An antibody Fv against a Microviridae nonstructural protein

The surface covered by the binder, on a nonstructural protein from unclassified Microviridae, consisted of a helix, the loop leading into it, and neighboring strands and loops. All structures and binding effects described here were predicted by computation, and none was measured.

Target sequence: MTQRAVLAVFDSAVQAYGQPIFVAHVGAGVRSFQDEVQRPAQDNSLHMHSEDYHLSHIADYDEETGAFTVPREGVRVLIRGKDVPKKEHQA

Starting Fv: VH: EVQLVESGGSVVQPGRALRLSCAASGITFSDYFMYWVRQAPGKGLEWLGYIFNYGNFTYYADSVKGRFTISRDNSKNTLYLQMNSLRIEDTAVYYCAKDGGSGSSFDDYMDVWGQGTTVTVSS VL: QSVLTQPRSVSGSPGQSVTISCTGTSSDVVNINPISWYQQHPGKAPKFMIYDVTKRPSGVPDRFSGSKSGNTASLIISGLQAEDEADYYCSSIANTTYIVFGGGTQLTVL

The predicted pose of the binder on its target:
């Protein structure tokens, strides 16, 4: 039986979550979010306006039953864009 | 060469507190999620929790939630485990371990382990 | 604690193959993708052997392999050698936020 974490980026400028993503573990989403915040590009709003965004764990999804449930630890902010430091040696 | 070295294990009485340290070398420490795992004598491995690479979020196993705190100081390349309200069943070898993922990769496995530090809780 | 079930022990003769199973159980669903395997000799720290079900890190002999079928992952050790005698643990994700180990399997080489 397989569950997915349902994660979404909150945009505080519009007070709304973006389209959710599904990952096997919250850590994968956290790494992807951190990397995107750190990716320099003018069309990358997570980079250009990182202070407006945070990543949240909003649900778990059961692939066998189709059920969505509240995460075991509750709906939680995992990481804020403003807490992702600049990295000069990012690979 | 990546190395993790735990320290701080000792013999303590039930109800006391103890702080373990894990010194990392040979890596950019702030790139990696870190884990604590313990092993009671003659028993299997028990995951205790982990901490994100920037240190702003932690998860804990139910067995230690509320009693143990994981923290890190990326400027000192050091991971910590604060253990409060110690019980006899907390007697174990305590390992720190590094998540294998780096950059944009997340692997959720423990590719480098320390040699462990022994905590004995007895009256 | 364990939602990953492993046999308590397995044995094999030098040169043969053994399989160690790891089966997910209960409503605290374990995602068998990814799963990792660790080897532990007595008195030593665990050694990382297999990740992401089938992948070997650098330095692990190719006689160690992993597979999955349904809710069961397997560690396969071919060409069994005396130094393979150790405890073996599987590990995976539980509840999308936790990591869990199986109970461990003691491999004896006869």
């Amino acid at each position: 039986m397989t569950q997915r974490a349902v994660l979404a980026v909150f945009d505080s400028a519009v007070q709304a979550y973006g389209q959710p993503i599904f990952v096997a573990h919250v850590g994968a989403g956290v790494r992807s979010f951190q990397d995107e915040v750190q990716r320099p590009a003018q069309d990358n709003s997570l980079h250009m306006h990182s202070e407006d965004y945070h990543l949240s764990h909003i649900a778990d999804y059961d692939e066998e039953t189709g059920a969505f449930t509240v995460p075991r630890e509750g709906v939680r902010v995992l990481i804020r864009g403003k807490d992702v430091p600049k990295k000069e040696h990012q690979a | 060469e990546v190395q993790l070295v735990e320290s701080g294990g000792s013999v303590v009485q039930p109800g006391r507190a103890l702080r373990l340290s894990c010194a990392a070398s040979g890596i950019t420490f702030s790139d990696y999620f870190m884990y604590w795992v313990r092993q009671a004598p003659g028993k299997g491995l028990e995951w205790l929790g982990y901490i994100f690479n920037y240190g702003n979020f932690t998860y804990y196993a139910d067995s230690v939630k509320g009693r143990f705190t994981i923290s890190r100081d990326n400027s000192k390349n050091t991971l910590y485990l604060q253990m409060n309200s110690l019980r006899i069943e907390d007697t174990a070898v305590y390992y720190c371990a590094k998540d294998g993922g780096s950059g944009s990769s997340f692997d959720d496995y423990m590719d480098v382990w320390g040699q462990g530090t022994t905590v004995t809780v007895s009256s | 604690q364990s939602v990953l079930t492993q046999p308590r022990s397995v044995s094999g003769s030098p040169g043969q193959s053994v399989t160690i199973s790891c089966t997910g159980t209960s409503s605290d669903v374990v995602n068998i993708n990814p799963i990792s395997w660790y080897q532990q000799h007595p008195g030593k720290a665990p050694k990382f052997m297999i990740y992401d079900v089938t992948k070997r890190p650098s330095g692990v002999p190719d006689r160690f392999s992993g597979s999955k079928s349904g809710n069961t992952a397997s560690l396969i050790i071919s060409g069994l050698q005396a130094e393979d005698e150790a405890d073996y643990y599987c590990s995976s994700i539980a509840n999308t936020t936790y990591i869990v180990f199986g109970g461990g399997t003691q491999l004896t080489v006869l």

Binder residues carry the prefix H: (heavy chain) or L: (light chain), and target residues have none. Numbering is sequential along each chain and follows no antibody scheme. Each candidate was made from the working design, the best so far, and was set aside unless it improved on it.

The first candidate, H:D31T, replaced a CDR-H1 aspartate that had a backbone hydrogen bond with Arg31 on the target helix. The predicted interaction lost strength against the starting design. No reliable pose emerged to explain why.

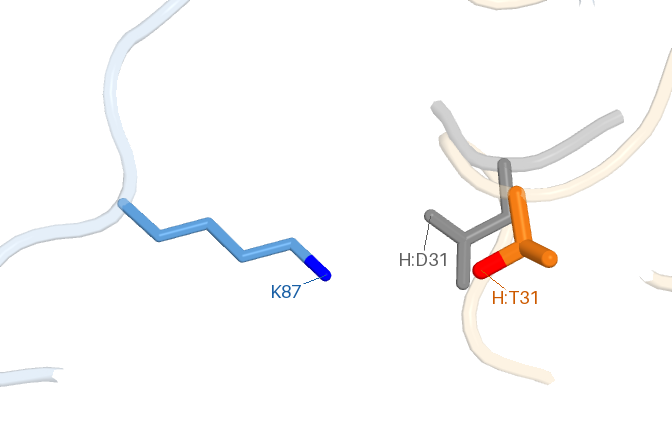
H:D31T is shown with target Lys87, with the old side chain gray, the new one orange and the target blue. Only one of the repeated predictions is pictured each time, with dashes for its possible hydrogen bonds; the description keeps to bonds found in a majority of the models.

L:T96S altered a CDR-L3 threonine that lay against Gln3, Arg4 and Ala5, paired backbones with Val26 and hydrogen-bonded to Asp60. The binder was predicted to be looser and could not be placed with confidence. Since serine retains the hydroxyl, threonine's methyl group probably mattered for packing or loop shape.

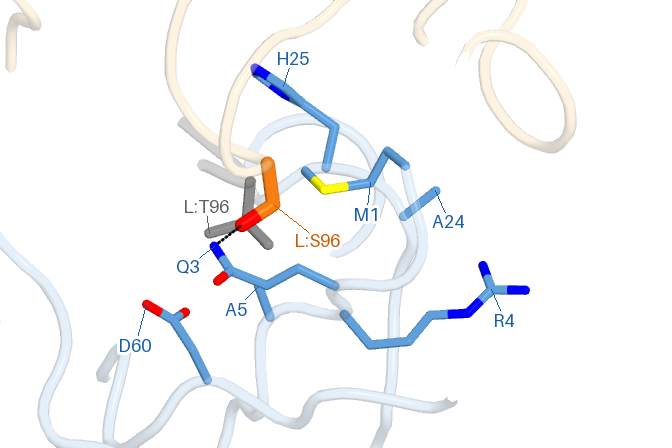
L:T96S is shown with target Gln3, Arg4, Ala5 and Asp60.

H:F57E exchanged a CDR-H2 phenylalanine resting on Arg76 and Leu78. According to the structural model, it increased binding. The glutamate still touched Leu78 and formed a salt bridge with Arg76, suggesting that an opposite charge suited this arginine better than a ring. The mutation entered the working design.

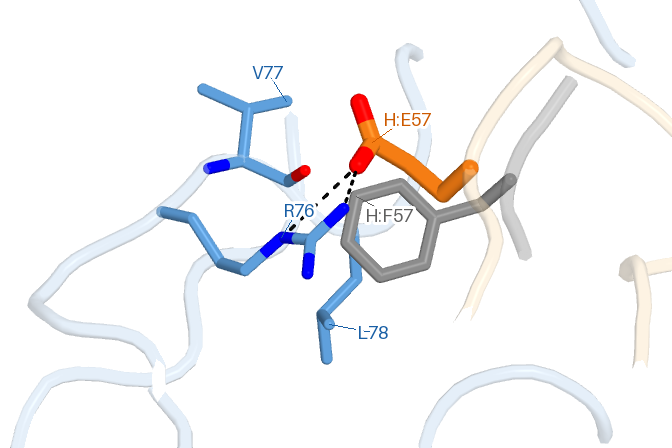
H:F57E is shown with target Arg76, Val77 and Leu78.

H:G55R+H:Y59L changed a glycine that grazed Asp83 and a tyrosine spanning Val26, Glu73 and Arg76. Modeling suggested that the binder lost affinity. Although H:Gly103 gained a backbone hydrogen bond to Arg31, the new arginine found no stable partner and the leucine reached only Arg76. The smaller footprint may have contributed.

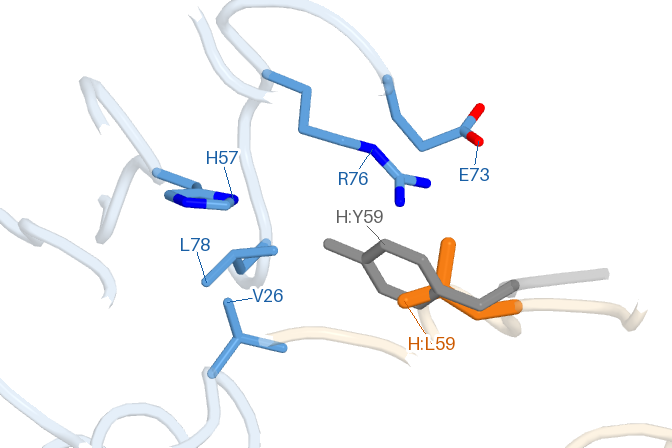
H:Y59L is shown with target Val26, Glu73 and Arg76.

L:V29S+L:Y98E replaced a valine touching Met1 and a tyrosine that leaned on Arg72 and hydrogen-bonded to Glu73. The candidate ended up binding better in the model, and both mutations were kept. The serine only brushed Thr2, while the glutamate made a salt bridge with Arg72 and a backbone hydrogen bond to His25. Charge pairing was a plausible cause, though neither mutation was tested alone.

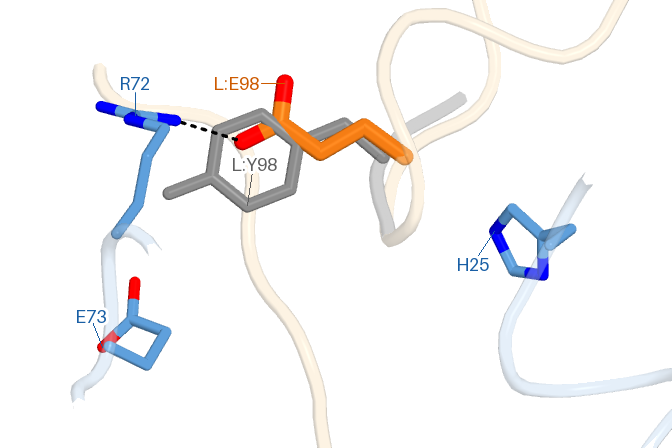
L:Y98E is shown with target His25, Arg72 and Glu73.

H:D108W+L:I93Y changed a CDR-H3 aspartate salt-bridged to Arg31 and a CDR-L3 isoleucine against Ala24 and His25. In their presence, predicted binding appeared enhanced, and both were carried forward. The tryptophan covered His25 and Gly27 and hydrogen-bonded to His25, while H:Tyr50 lost its own bond there. The new tyrosine added contact with Met1, and H:Thr58 gained a backbone hydrogen bond to Arg76. Broader aromatic packing may have outweighed the lost salt bridge.

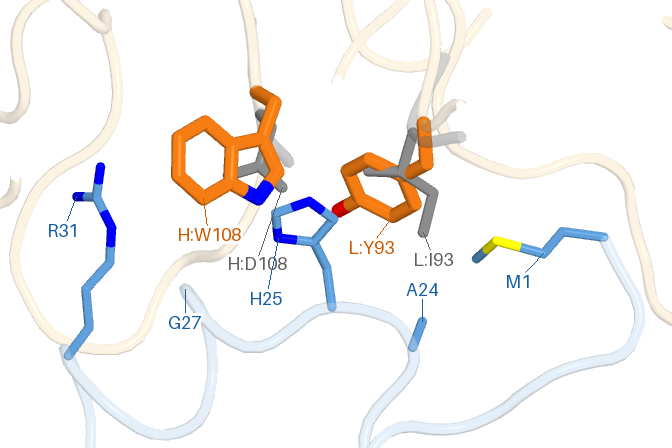
H:D108W+L:I93Y is shown with target Met1, Ala24, His25, Gly27 and Arg31.

L:I32M+L:T97W replaced an isoleucine without lasting target contact and a threonine that touched Val26 and had a backbone hydrogen bond to His25. The computed interaction lost much of its strength. With no dependable pose, crowding by the tryptophan remained a conjecture.

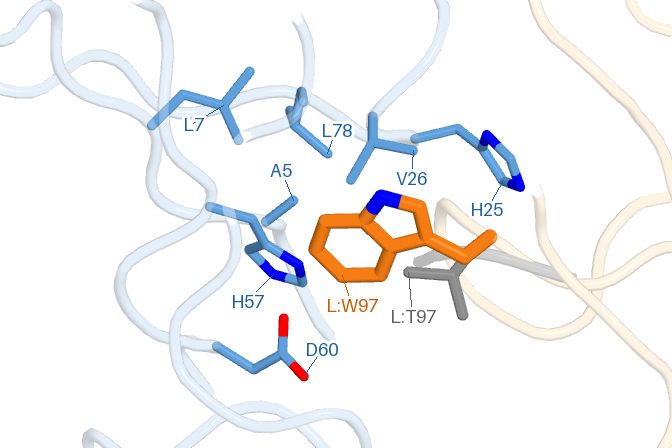
L:T97W is laid onto the earlier design's pose, with target His25, Val26, His57 and Leu78.

L:A94W+L:T97W combined the same threonine replacement with mutation of an alanine that skimmed Met1. The binder was expected to be looser. L:Trp94 made no sustained contact, and L:Trp97 lay on Val26 and Glu73 without the bond to His25. Contacts of H:Tyr59, H:Ser104 and L:Thr96 also suffered, suggesting that the added bulk disturbed the fit.

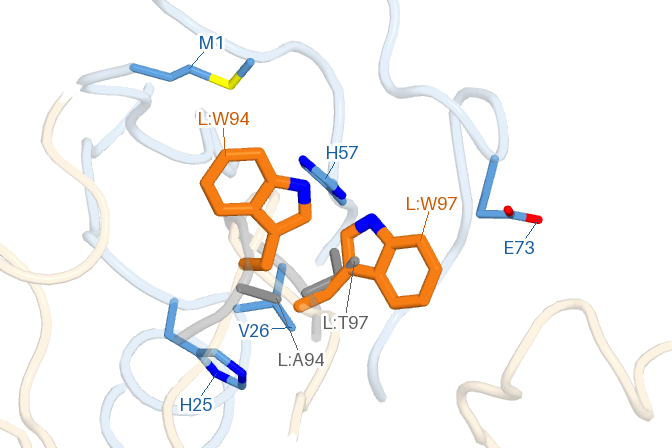
L:A94W+L:T97W is shown with target Met1, His25, Val26 and Glu73.

H:S104T altered a CDR-H3 serine with a backbone hydrogen bond to Asp35. According to the model, it left binding about the same. The threonine merely grazed Asp35, so that bond probably contributed little. The serine stayed.

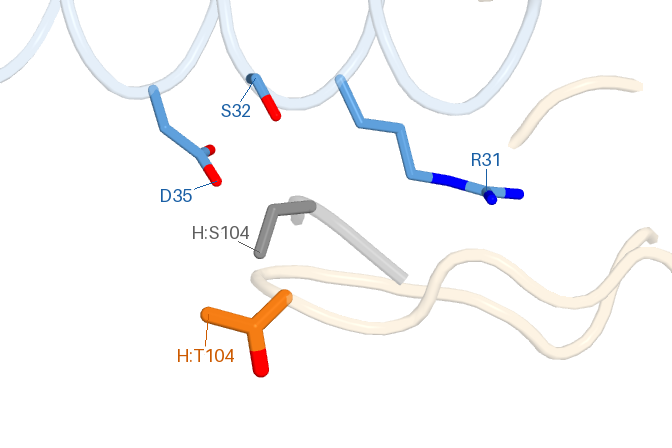
H:S104T is shown with target Arg31, Ser32 and Asp35.

H:Y50N+H:T58W changed a tyrosine against His25 and the threonine whose backbone bonded to Arg76. Modeling suggested a loss of affinity. The asparagine had no steady partner, the tryptophan scarcely reached Arg76, and H:Trp108 and L:Glu98 lost their hold on His25. New contacts elsewhere, with Ile79 and Thr2, apparently did not compensate.

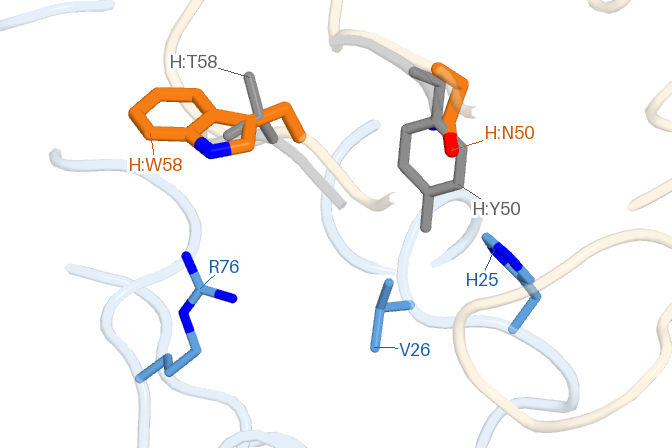
H:Y50N+H:T58W is shown with target His25, Val26 and Arg76.

H:E57F+L:T96D reverted the glutamate paired with Arg76 and replaced the threonine bonded to Asp60. The candidate ended up binding far worse in the prediction, with no trustworthy pose. Removing a salt bridge and bringing an acid toward Asp60 could both have contributed.

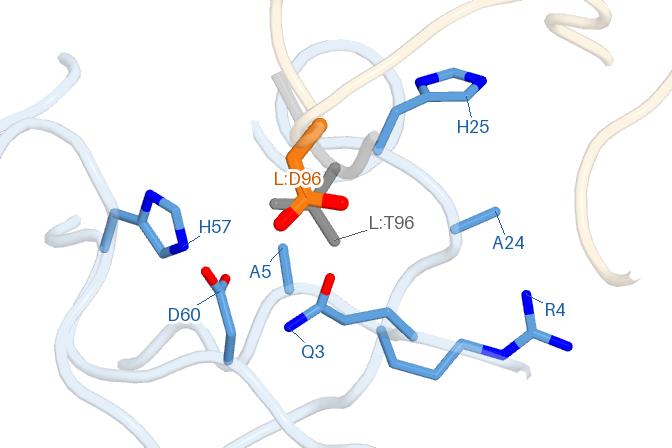
L:T96D is shown with target Gln3, Arg4, Ala5 and Asp60.

H:F33I+H:Y59H replaced a phenylalanine lying on Gly27, Val30 and Arg31 and a tyrosine that by then covered Val26, Glu73, Arg76 and Leu78. With these mutations, modeled binding appeared diminished. Both smaller residues made only glancing contact, and nearby contacts rearranged. The larger rings probably filled these surfaces better.

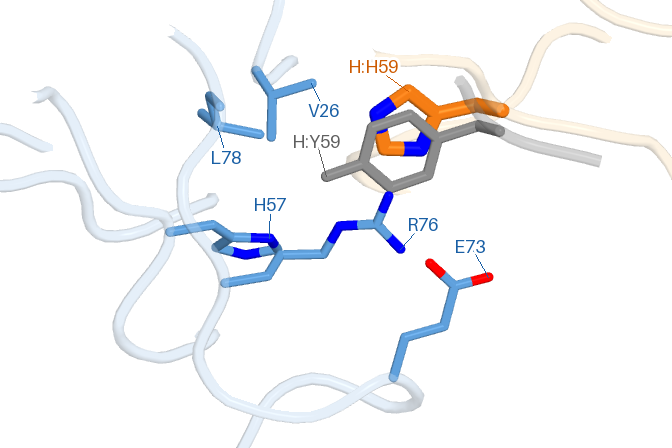
H:Y59H is shown with target Val26, Glu73, Arg76 and Leu78.

L:T97W was then tried alone, at the threonine contacting His25 and Val26. The predicted interaction lost a great deal of strength. The pose shifted, placing the tryptophan on Gln38, Arg39 and Pro40 and breaking heavy-chain contacts with His25, Val30 and Glu73. As in the earlier pairings, the original site seemed to accommodate so large a ring poorly.

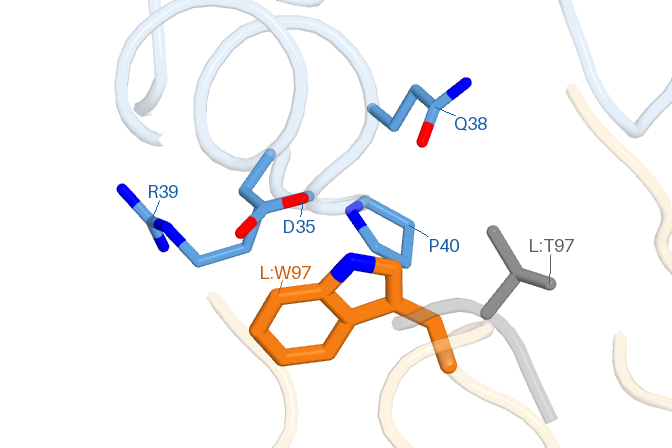
L:T97W is shown with target Gln38, Arg39 and Pro40, with the old binder laid onto the new pose.

L:S27D+L:T96E changed a serine that brushed Glu64 and the threonine bonded to Asp60. The binder was predicted to be far looser. The aspartate held no contact, while the glutamate kept the backbone pairing with Val26 but put its charge beside Asp60. Repulsion was a likely contributor, and the salt bridge from H:Asp62 to Arg72 also disappeared.

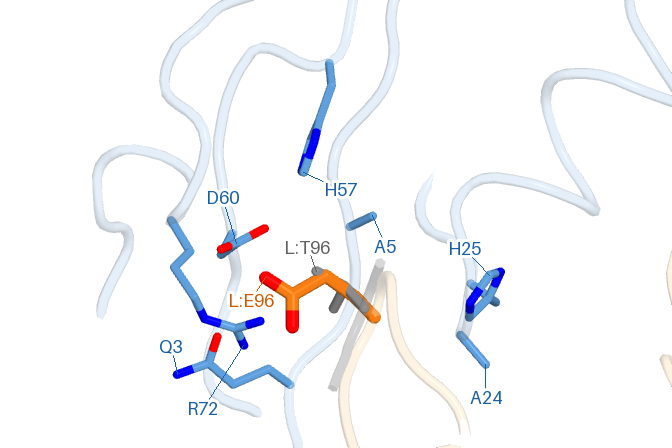
L:T96E is shown with target Ala5, Asp60 and Arg72.

H:Y50F+L:T96I took the hydroxyls from the tyrosine against His25 and the threonine bonded to Asp60. According to the structural model, the pair greatly decreased binding. Both positions kept their packing, but the hydrogen bond to Asp60 vanished, as did that from H:Trp108 to His25. Packing alone apparently could not replace the polar contacts.

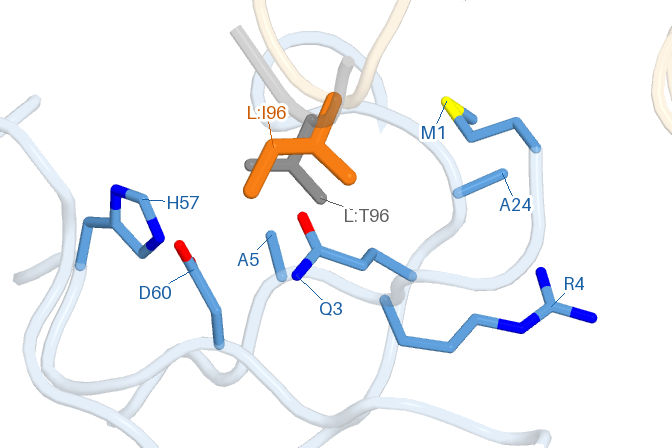
L:T96I is shown with target Gln3, Arg4, Ala5 and Asp60.

H:E57M+L:Y93K replaced the glutamate on Arg76 and Leu78 and the tyrosine over Met1, Ala24 and His25. Modeling suggested a large loss of affinity. The methionine touched Arg76 without a salt bridge, and the lysine retained only Ala24. Lost charge pairing and lost ring packing may both have counted.

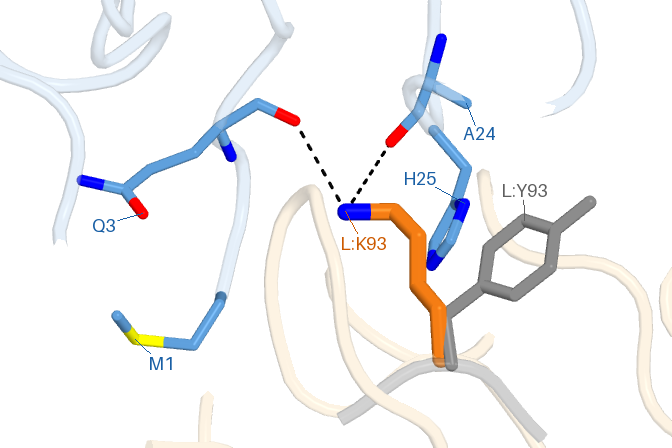
L:Y93K is shown with target Met1, Ala24 and His25.

L:S26I altered a CDR-L1 serine hydrogen-bonded to the backbone of Met1. In the model, the candidate ended up binding about as well as before, and it was not adopted. The isoleucine only skimmed Met1, implying that this bond to the chain terminus was worth little.

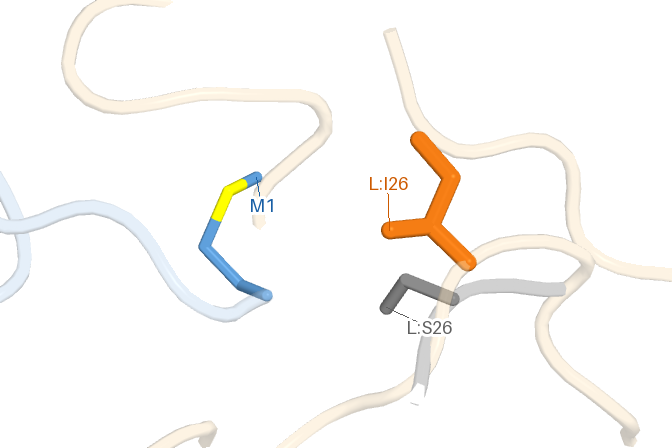
L:S26I is shown with target Met1.

H:Y54K+L:S26D changed a tyrosine resting on Gln34 and Pro85, along with that same serine. In their presence, predicted binding appeared sharply diminished, and no pose was reliable. The earlier tolerance of L:S26I cast suspicion on the lost ring, but the aspartate's charge could not be excluded.

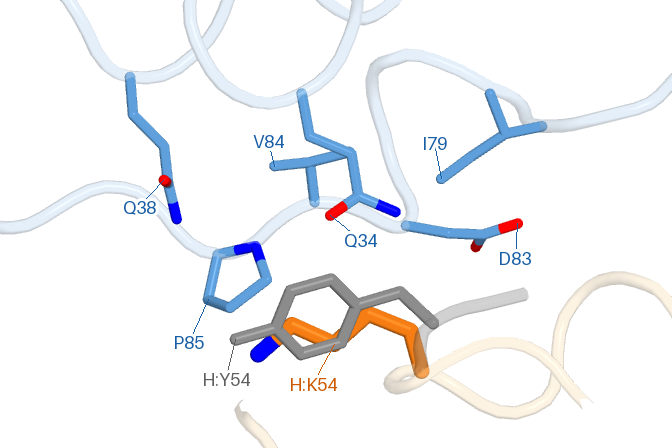
H:Y54K is laid onto the earlier design's pose, with target Gln34, Gln38 and Pro85.

The best design overall carried H:F57E+H:D108W+L:V29S+L:I93Y+L:Y98E. It was predicted to bind far better than the start, with moderate confidence in its interface.

Final Fv: VH: EVQLVESGGSVVQPGRALRLSCAASGITFSDYFMYWVRQAPGKGLEWLGYIFNYGNETYYADSVKGRFTISRDNSKNTLYLQMNSLRIEDTAVYYCAKDGGSGSSFDWYMDVWGQGTTVTVSS VL: QSVLTQPRSVSGSPGQSVTISCTGTSSDSVNINPISWYQQHPGKAPKFMIYDVTKRPSGVPDRFSGSKSGNTASLIISGLQAEDEADYYCSSYANTTEIVFGGGTQLTVL

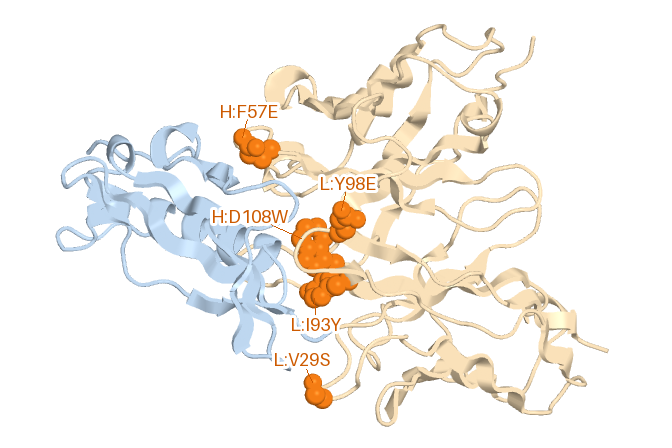
The final complex is shown with the target pale blue, the binder pale orange and side chains that differ from the start as orange spheres.

The predictions favored acids facing the target's arginines, with H:Glu57 at Arg76, L:Glu98 at Arg72 and the unvaried H:Asp99 at Arg31. They also favored large aromatic side chains: H:Tyr50, H:Trp108 and L:Tyr93 around His25, and H:Phe33, H:Tyr54 and H:Tyr59 along the helix and its flanks. Apart from H:Glu57, the evidence for these preferences came from paired mutations.

In CDR-L3, the models preferred L:Thr96, small, branched and able to hydrogen-bond to Asp60, and a compact L:Thr97 beside His25 and Val26. H:Ser104 and L:Ser26 each tolerated a substitution without gain. The changes to avoid, on these predictions, were an acid beside Asp60, tryptophan in place of L:Thr97, and smaller or nonaromatic replacements for the rings covering His25 and the helix.